# Shaping a minibinder for ribonuclease H

The target is ribonuclease H from Pezizomycotina.

Target sequence: MPYKMVFRVDGGCRGNGRPGAIGAAAAVLDTSSGRGYRYMTKELPDYPTPTNQRAELTAIIMALEWALDRYQELNTSPHCFIDIYSDSRYAVDCMNIWTCTWYKNGWVNSRGFEVANRDLLEEAVDLELRVRDELGDLEFHWVPREDNALADKHCNEALDEKARYDSSSSDSDW

Starting binder: MKLSPSQRERLAEIYRKAARAREKGKEVVIHMIELVRDPRDGREYLVVELTIYFPDGNQRQRTLRHPREQ

Computed backbone of the complex, before any changes:
């Protein structure tokens, strides 16, 4: 019996590349019944400086890591079908189009410079290859933002929590 | 590790928040507590990485930091 995992992811940044920028990522995993979900959020480190692109790639990485973790929790080794939905054209195009070329050419863009976000892209590709080798089929899909509301909600909640902590010691209880 | 007074208080607050979360049925795992120098401003930060596991199976991963005061 095939084992399906459907992830919706979102990344966000406030201050996009400027000093004091904060970033967060969220991943939402549908339950097998389709009548609920689980979520995971992560705050981006403050260095390298957060950007929208880095947050979106972090969200992809979270989903890939989560898929590997769920697979390891199984008592069997089923063939998996993993779908990851993102509203970031940048992140989806990186995974579906650009990293294939960059992986082979040593991570250099058409202008001869190292590709932006190479550190996260290398990590994402390493995880992607593990998922395809160990779990099964993996697809990355773009969706419009209005179809990604749950991931957006949890991402914004994580950003709000980070912003409160950074501004003072008035961070609420967890 | 040599924490400043404000960094010690921040870490103590983190432990107290973790204890309160555990009293409410959550799990808190602290993965890392380190002093890290930020190359952008040269300041030394207390950095704490942790995960909060909610009873319903959801998770929040936090990266909390606090600079050394002058």
């Amino acid at each position: 019996m095939p084992y399906k995992m459907v992830f919706r992811v979102d990344g966000g940044c406030r201050g996009n590349g400027r000093p004091g920028a904060i970033g967060a990522a969220a991943a939402v995993l549908d339950t097998s019944s389709g009548r609920g979900y689980r979520y995971m959020t992560k705050e981006l480190p403050d260095y390298p400086t957060p950007t929208n692109q880095r947050a979106e790639l972090t969200a992809i990485i979270m989903a890939l890591e989560w898929a590997l973790d769920r697979y390891q929790e199984l008592n069997t080794s089923p063939h998996c079908f993993i779908d990851i939905y993102s509203d970031s054209r940048y992140a989806v195009d990186c995974m579906n189009i650009w990293t294939c070329t960059w992986y082979k050419n040593g991570w250099v863009n058409s202008r001869g410079f190292e590709v932006a976000n190479r550190d996260l892209l290398e990590e994402a590709v390493d995880l992607e290859l593990r998922v395809r080798d160990e779990l099964g089929d993996l697809e990355f899909h773009w969706v419009p933002r209005e179809d990604n509301a749950l991931a957006d909600k949890h991402c914004n909640e994580a950003l709000d929590e980070k912003a409160r902590y950074d501004s003072s010691s008035s961070d609420s209880d967890w | 590790m040599k924490l400043s007074p404000s960094q010690r208080e921040r870490l103590a607050e983190i432990y107290r928040k973790a204890a309160r979360a555990r009293e409410k049925g959550k799990e808190v795992v602290i993965h890392m507590i380190e002093l890290v120098r930020d190359p952008r401003d040269g300041r030394e930060y207390l950095v704490v990485e942790l995960t909060i596991y909610f009873p319903d199976g959801n998770q929040r991963q936090r990266t909390l930091r606090h600079p050394r005061e002058q």

All structures and binding effects here are computed, and experiments might show something different.

## The third strand and nearby loops

R40N+R62V is predicted to diminish binding sharply. In the starting binder, loop residue R40 touches target Y47 and hydrogen-bonds to T49 and the D46 backbone, while R62, on the third strand, forms salt bridges with target E43, E161 and D171. The variant has no reliable bound structure, perhaps because two positive charges facing an acidic surface are gone.

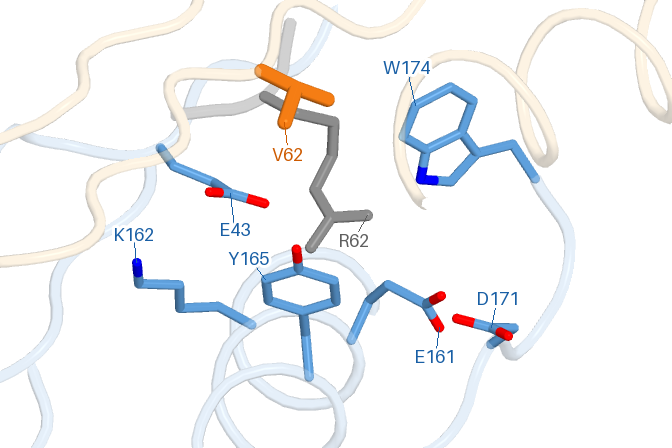
R62V near target E43, E161 and D171, with the old side chain gray, the new one orange and target residues blue. Only one of the repeated predictions is pictured each time, with dashes for its possible hydrogen bonds; some don't hold up in repeat predictions, and the text doesn't count them.

P39D+Q61S also diminishes predicted binding. The binder's loop loses its proline contact with target Y47, whereas S61 keeps the strand's backbone hydrogen bonds to target T41 and E43. Binder K17 and R62 also lose bonds to target D171, so the cause is uncertain.

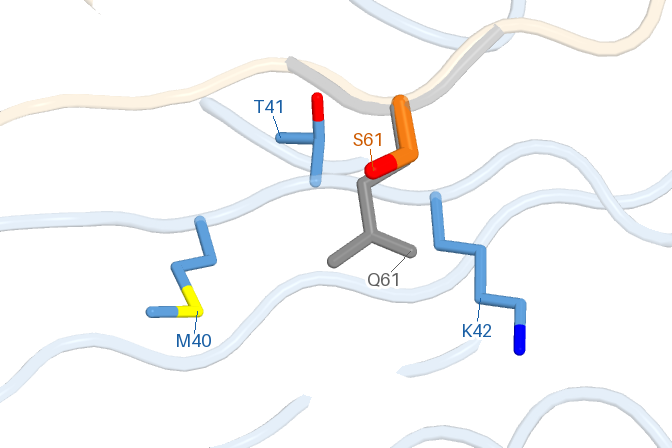
Q61S beside target M40, T41 and K42.

With R20K+N58M, predicted binding falls steeply. Binder R20, on the helix, normally pairs with target D173, and N58 lies against target Y39 and hydrogen-bonds to its backbone. Lysine keeps the charge, but methionine lacks asparagine's polar amide. The variant cannot be placed confidently, leaving its new contacts unknown.

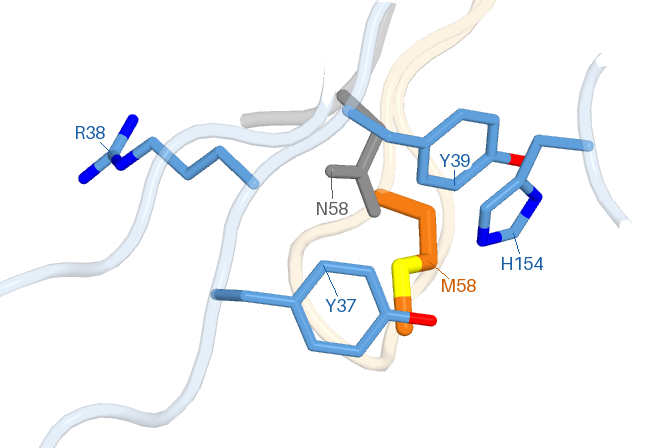
N58M near target Y37, R38 and Y39.

R40Q+H66Y is expected to diminish binding greatly. Binder Q40 still reaches target Y47 and T49 but loses the bond to the D46 backbone. On the third strand, Y66 gains a hydrogen bond to target Y165, while binder R10 loses its packing against that ring. The new bond apparently does not offset the losses.

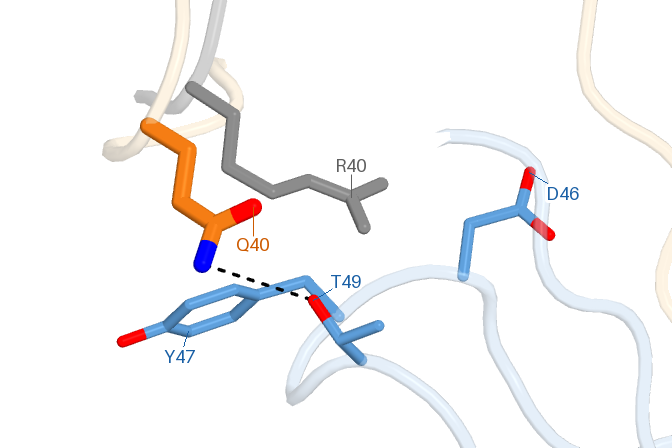
R40Q beside target D46, Y47 and T49.

D38I+D56Q brings a large predicted loss of binding. Binder D38, on the first strand, only grazes target Y47, and the loop backbone at D56 bonds to target R38. No dependable complex emerges for the variant. Aspartates often stabilize turns, so replacing them may disturb the binder's own shape.

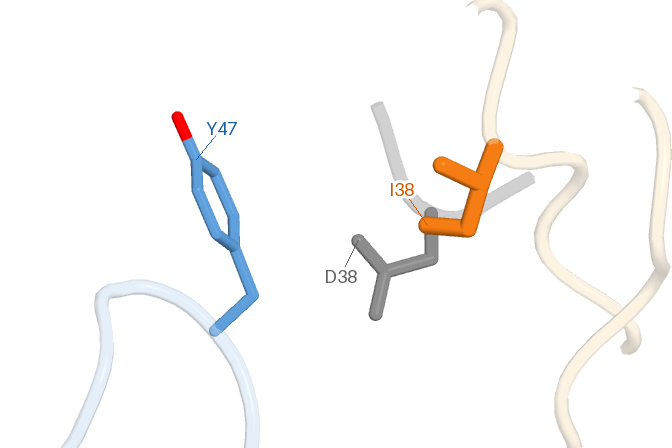
D38I near target Y47, with the variant laid onto the earlier design's pose.

For Q59E+Q61D, modelled binding is much diminished. Both binder glutamines sit where the third strand pairs, backbone to backbone, with target Y39, T41 and E43. The variant's placement is uncertain, but two extra negative charges plausibly suit this acid-rich site poorly.

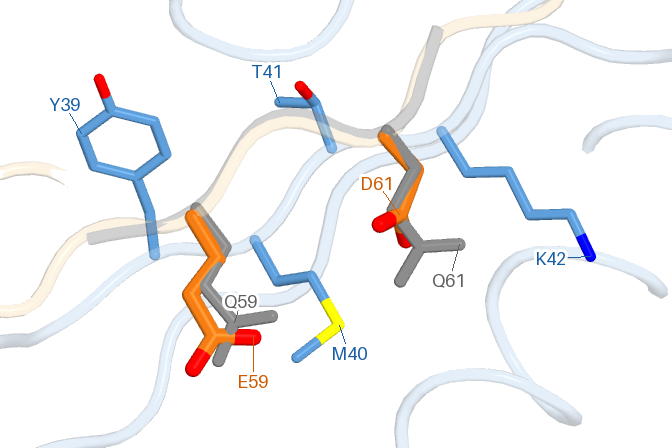
Q59E+Q61D laid onto the earlier design's pose, beside target Y39, M40, T41 and K42.

## The helix and the sheet

R8Q+M32K is predicted to boost binding, and it replaces the starting binder as the working design. Neither position 8 on the helix nor position 32 on the first strand touches the target steadily, before or after, so the contacts do not explain the gain. Binder R62 loses its salt bridge to target D171, which suggests that this bridge is dispensable.

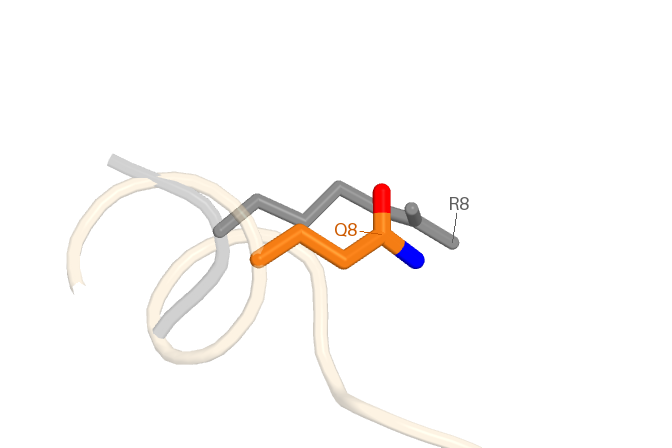
R8Q, with no target residue close enough to be drawn.

Adding D38H+E69D to this working design strongly diminishes predicted binding. Binder H38 settles against target D46, while R40 loses its hold on target D46, Y47 and T49. Loop position 69 makes no lasting contact in either form. The bulkier histidine may displace the neighboring binder loop.

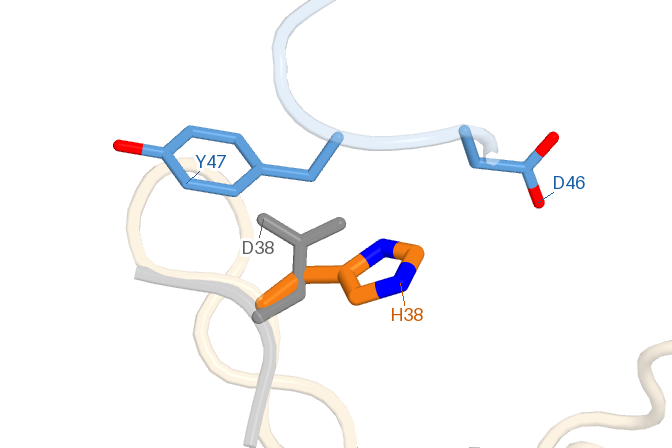
D38H beside target D46 and Y47.

P39Q+Q59M is predicted to diminish binding severely. Binder M59 preserves the strand pairing and adds target W66 to its contact with M40, but Q39 gives up target Y47. Both proline replacements lose that contact, hinting that the rigid ring is useful, although neither is tested alone.

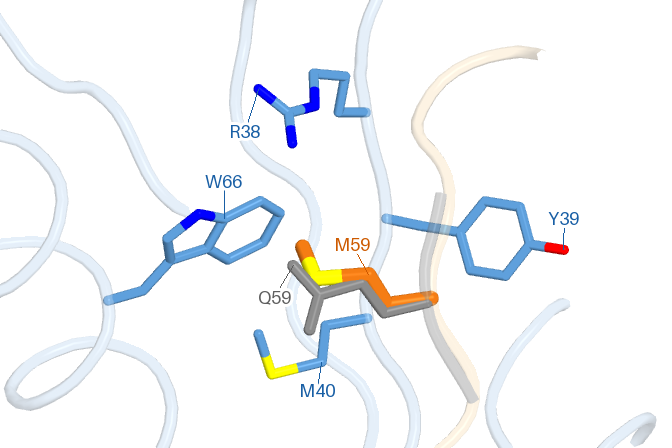
Q59M near target Y39, M40 and W66.

Predicted binding drops a long way with L50M+Q61E. Binder M50, on the second strand, still rests against target W174, and E61 keeps its backbone bonds and its contact with target K42. These unchanged contacts offer no explanation, though a more flexible side chain or the added negative charge could be costly.

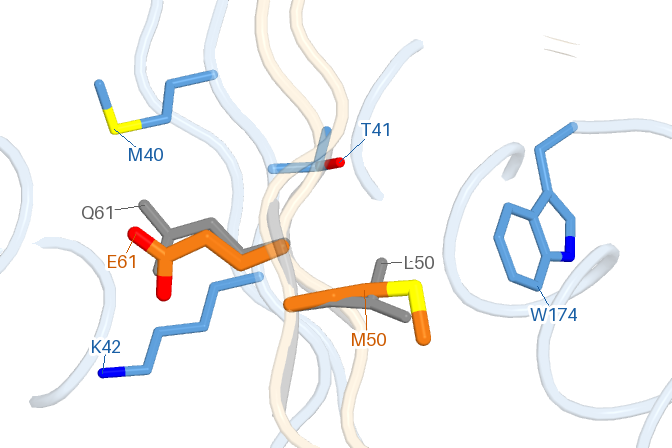
L50M+Q61E with target M40, T41, K42 and W174.

R40Y+G57D greatly diminishes expected binding. Tyrosine removes the binder's positive charge near target D46, and aspartate replaces a glycine that just brushes target R38 at the start of the third strand. No trustworthy bound structure results. Glycine allows backbone angles that other residues resist, so strain is another possible cause.

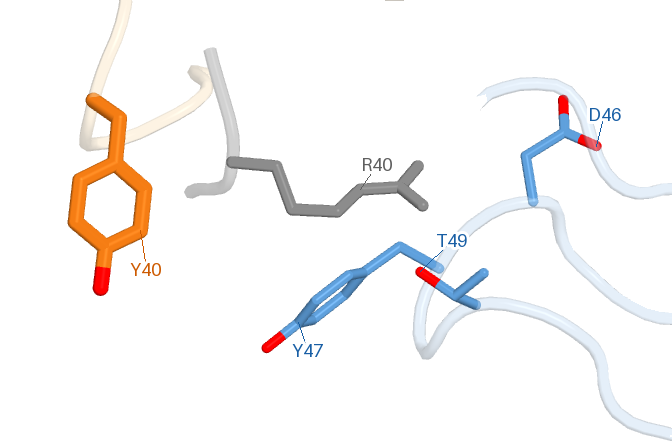
R40Y laid onto the earlier design's pose, near target D46, Y47 and T49.

R60L+Q70A is likewise predicted to diminish binding sharply. Leucine cannot make the salt bridge from the binder's third strand to target E161, while the terminal Q70 has no stable contact to lose. The missing charge is a plausible cause, but the variant's bound arrangement is too uncertain to tell.

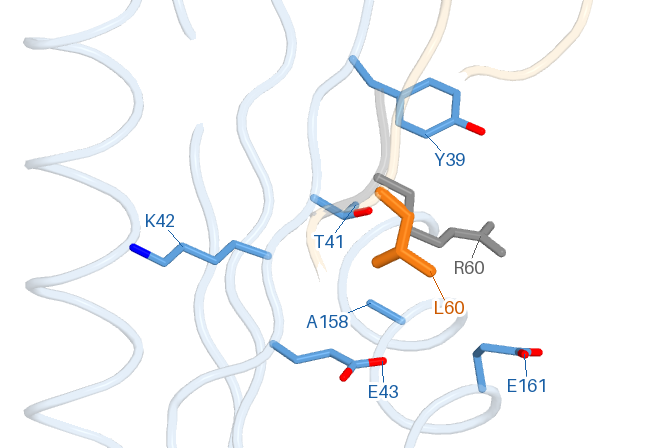
R60L near target T41, E43 and E161.

R10L+K26Y causes a steep fall in predicted binding. The binder's helix loses light contacts with target Y165 and S168, and loop position 26 releases target W174. That tryptophan now meets binder I14, A18 and R60, and R60 loses its bridge to target E161. K26 may therefore help hold the target's tail in place.

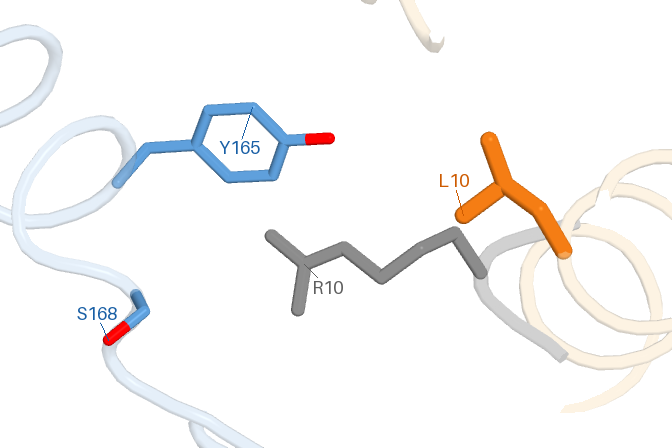
R10L near target Y165 and S168.

## The paired strands and the target's tail

T63H+E69D boosts predicted binding and is carried into the working design. On the third strand, H63 keeps threonine's backbone hydrogen bonds to target E43 and K162 and adds packing against E43, L44 and P45. Binder D69 still has no steady contact. The larger ring is the likelier source of the gain, though no variant isolates it.

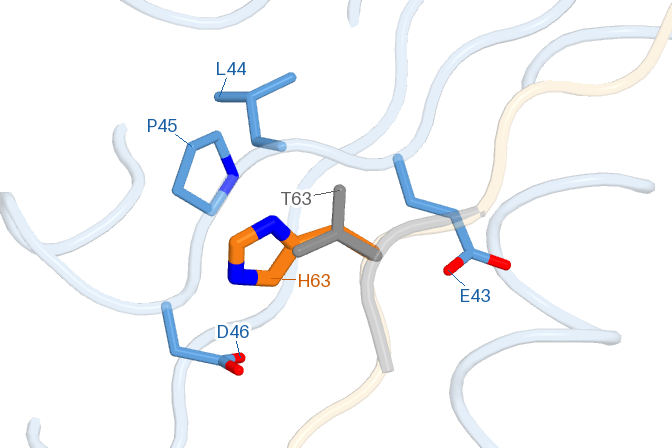
T63H beside target E43, L44, P45 and D46.

R40D+Q59E is predicted to diminish binding relative to this new working design. Binder D40 still bonds to target T49 but loses D46 and Y47, while E59 maintains the strand pairing and its contact with target M40. Aspartate probably lacks arginine's reach and may be repelled by target D46.

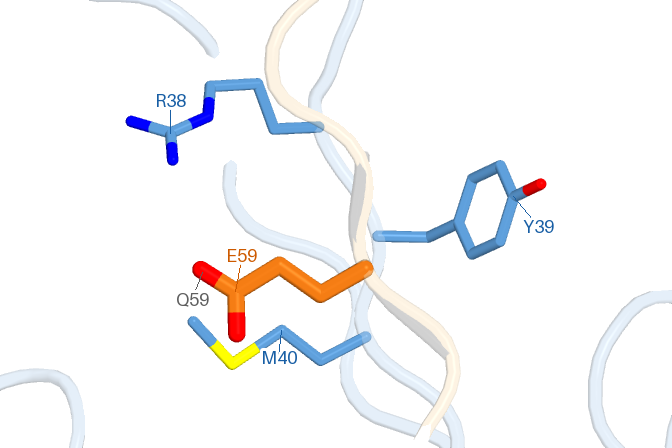
Q59E beside target R38, Y39 and M40.

With L50V+G57K, computed binding is greatly diminished. The binder docks differently: position 50 leaves target W174 and pairs with the backbone of target Y39, and position 57 loses its faint contact with target R38. A smaller side chain near the tryptophan, the loss of glycine or both could underlie the shift.

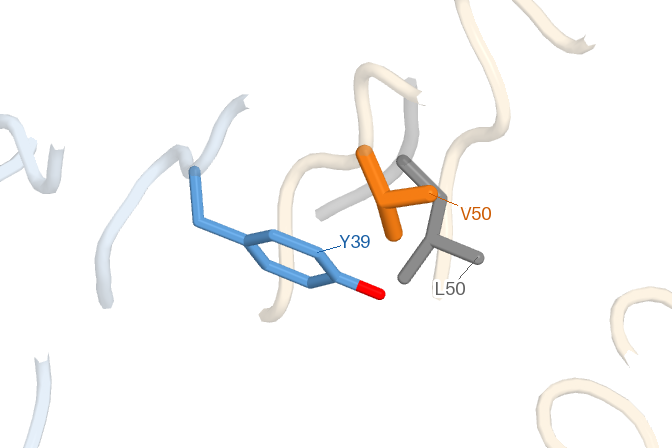
L50V near target Y39, with the old binder laid onto the new pose.

E13H+R62N diminishes predicted binding. On the binder's helix, H13 replaces a like-charge encounter with target D171 with a hydrogen bond and also touches target Y165. However, N62 trades salt bridges with target E43 and E161 for a hydrogen bond to T41, and binder H63 stops packing against target E43. Those losses seem to outweigh the new helix contacts.

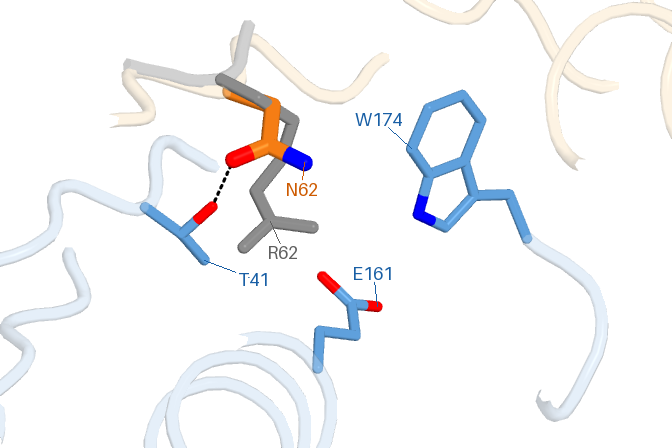
R62N with target T41, E161 and W174, the old binder laid onto the new pose.

## What this target wants from a binder

The best design carries R8Q+M32K+T63H+E69D. Its interface is modelled with confidence, and it is predicted to bind far better than the starting binder.

Final sequence: MKLSPSQQERLAEIYRKAARAREKGKEVVIHKIELVRDPRDGREYLVVELTIYFPDGNQRQRHLRHPRDQ

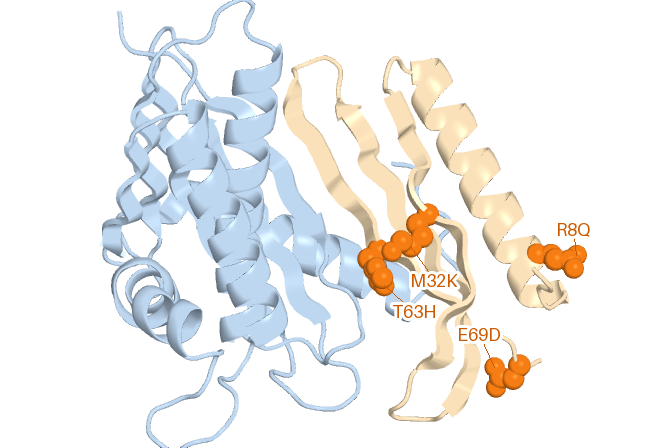
The final complex, with the target pale blue, the binder pale orange and side chains that differ from the start as orange spheres.

The predictions favor a binder strand that pairs with target Y39 to E43 through the backbones of Q59 and Q61, flanked by N58 against target Y39 and a histidine at 63 against target L44 and P45. Around it they favor long, positive side chains: binder R60 and R62 for target E161 and E43, R65 for target D46, and R20 and K24 for target D173. The binder's loop fares best with proline at 39 and arginine at 40, facing target D46, Y47 and T49. Target W174 lies against the binder's hydrophobic L50 and I52, with K17 and K26 alongside.

The predictions disfavor variants that remove these arginines, put acids at binder positions 59 or 61, or alter D38, P39, L50 or G57, even when a new contact appears in exchange. Because the substitutions come in pairs, each single-position preference remains an inference.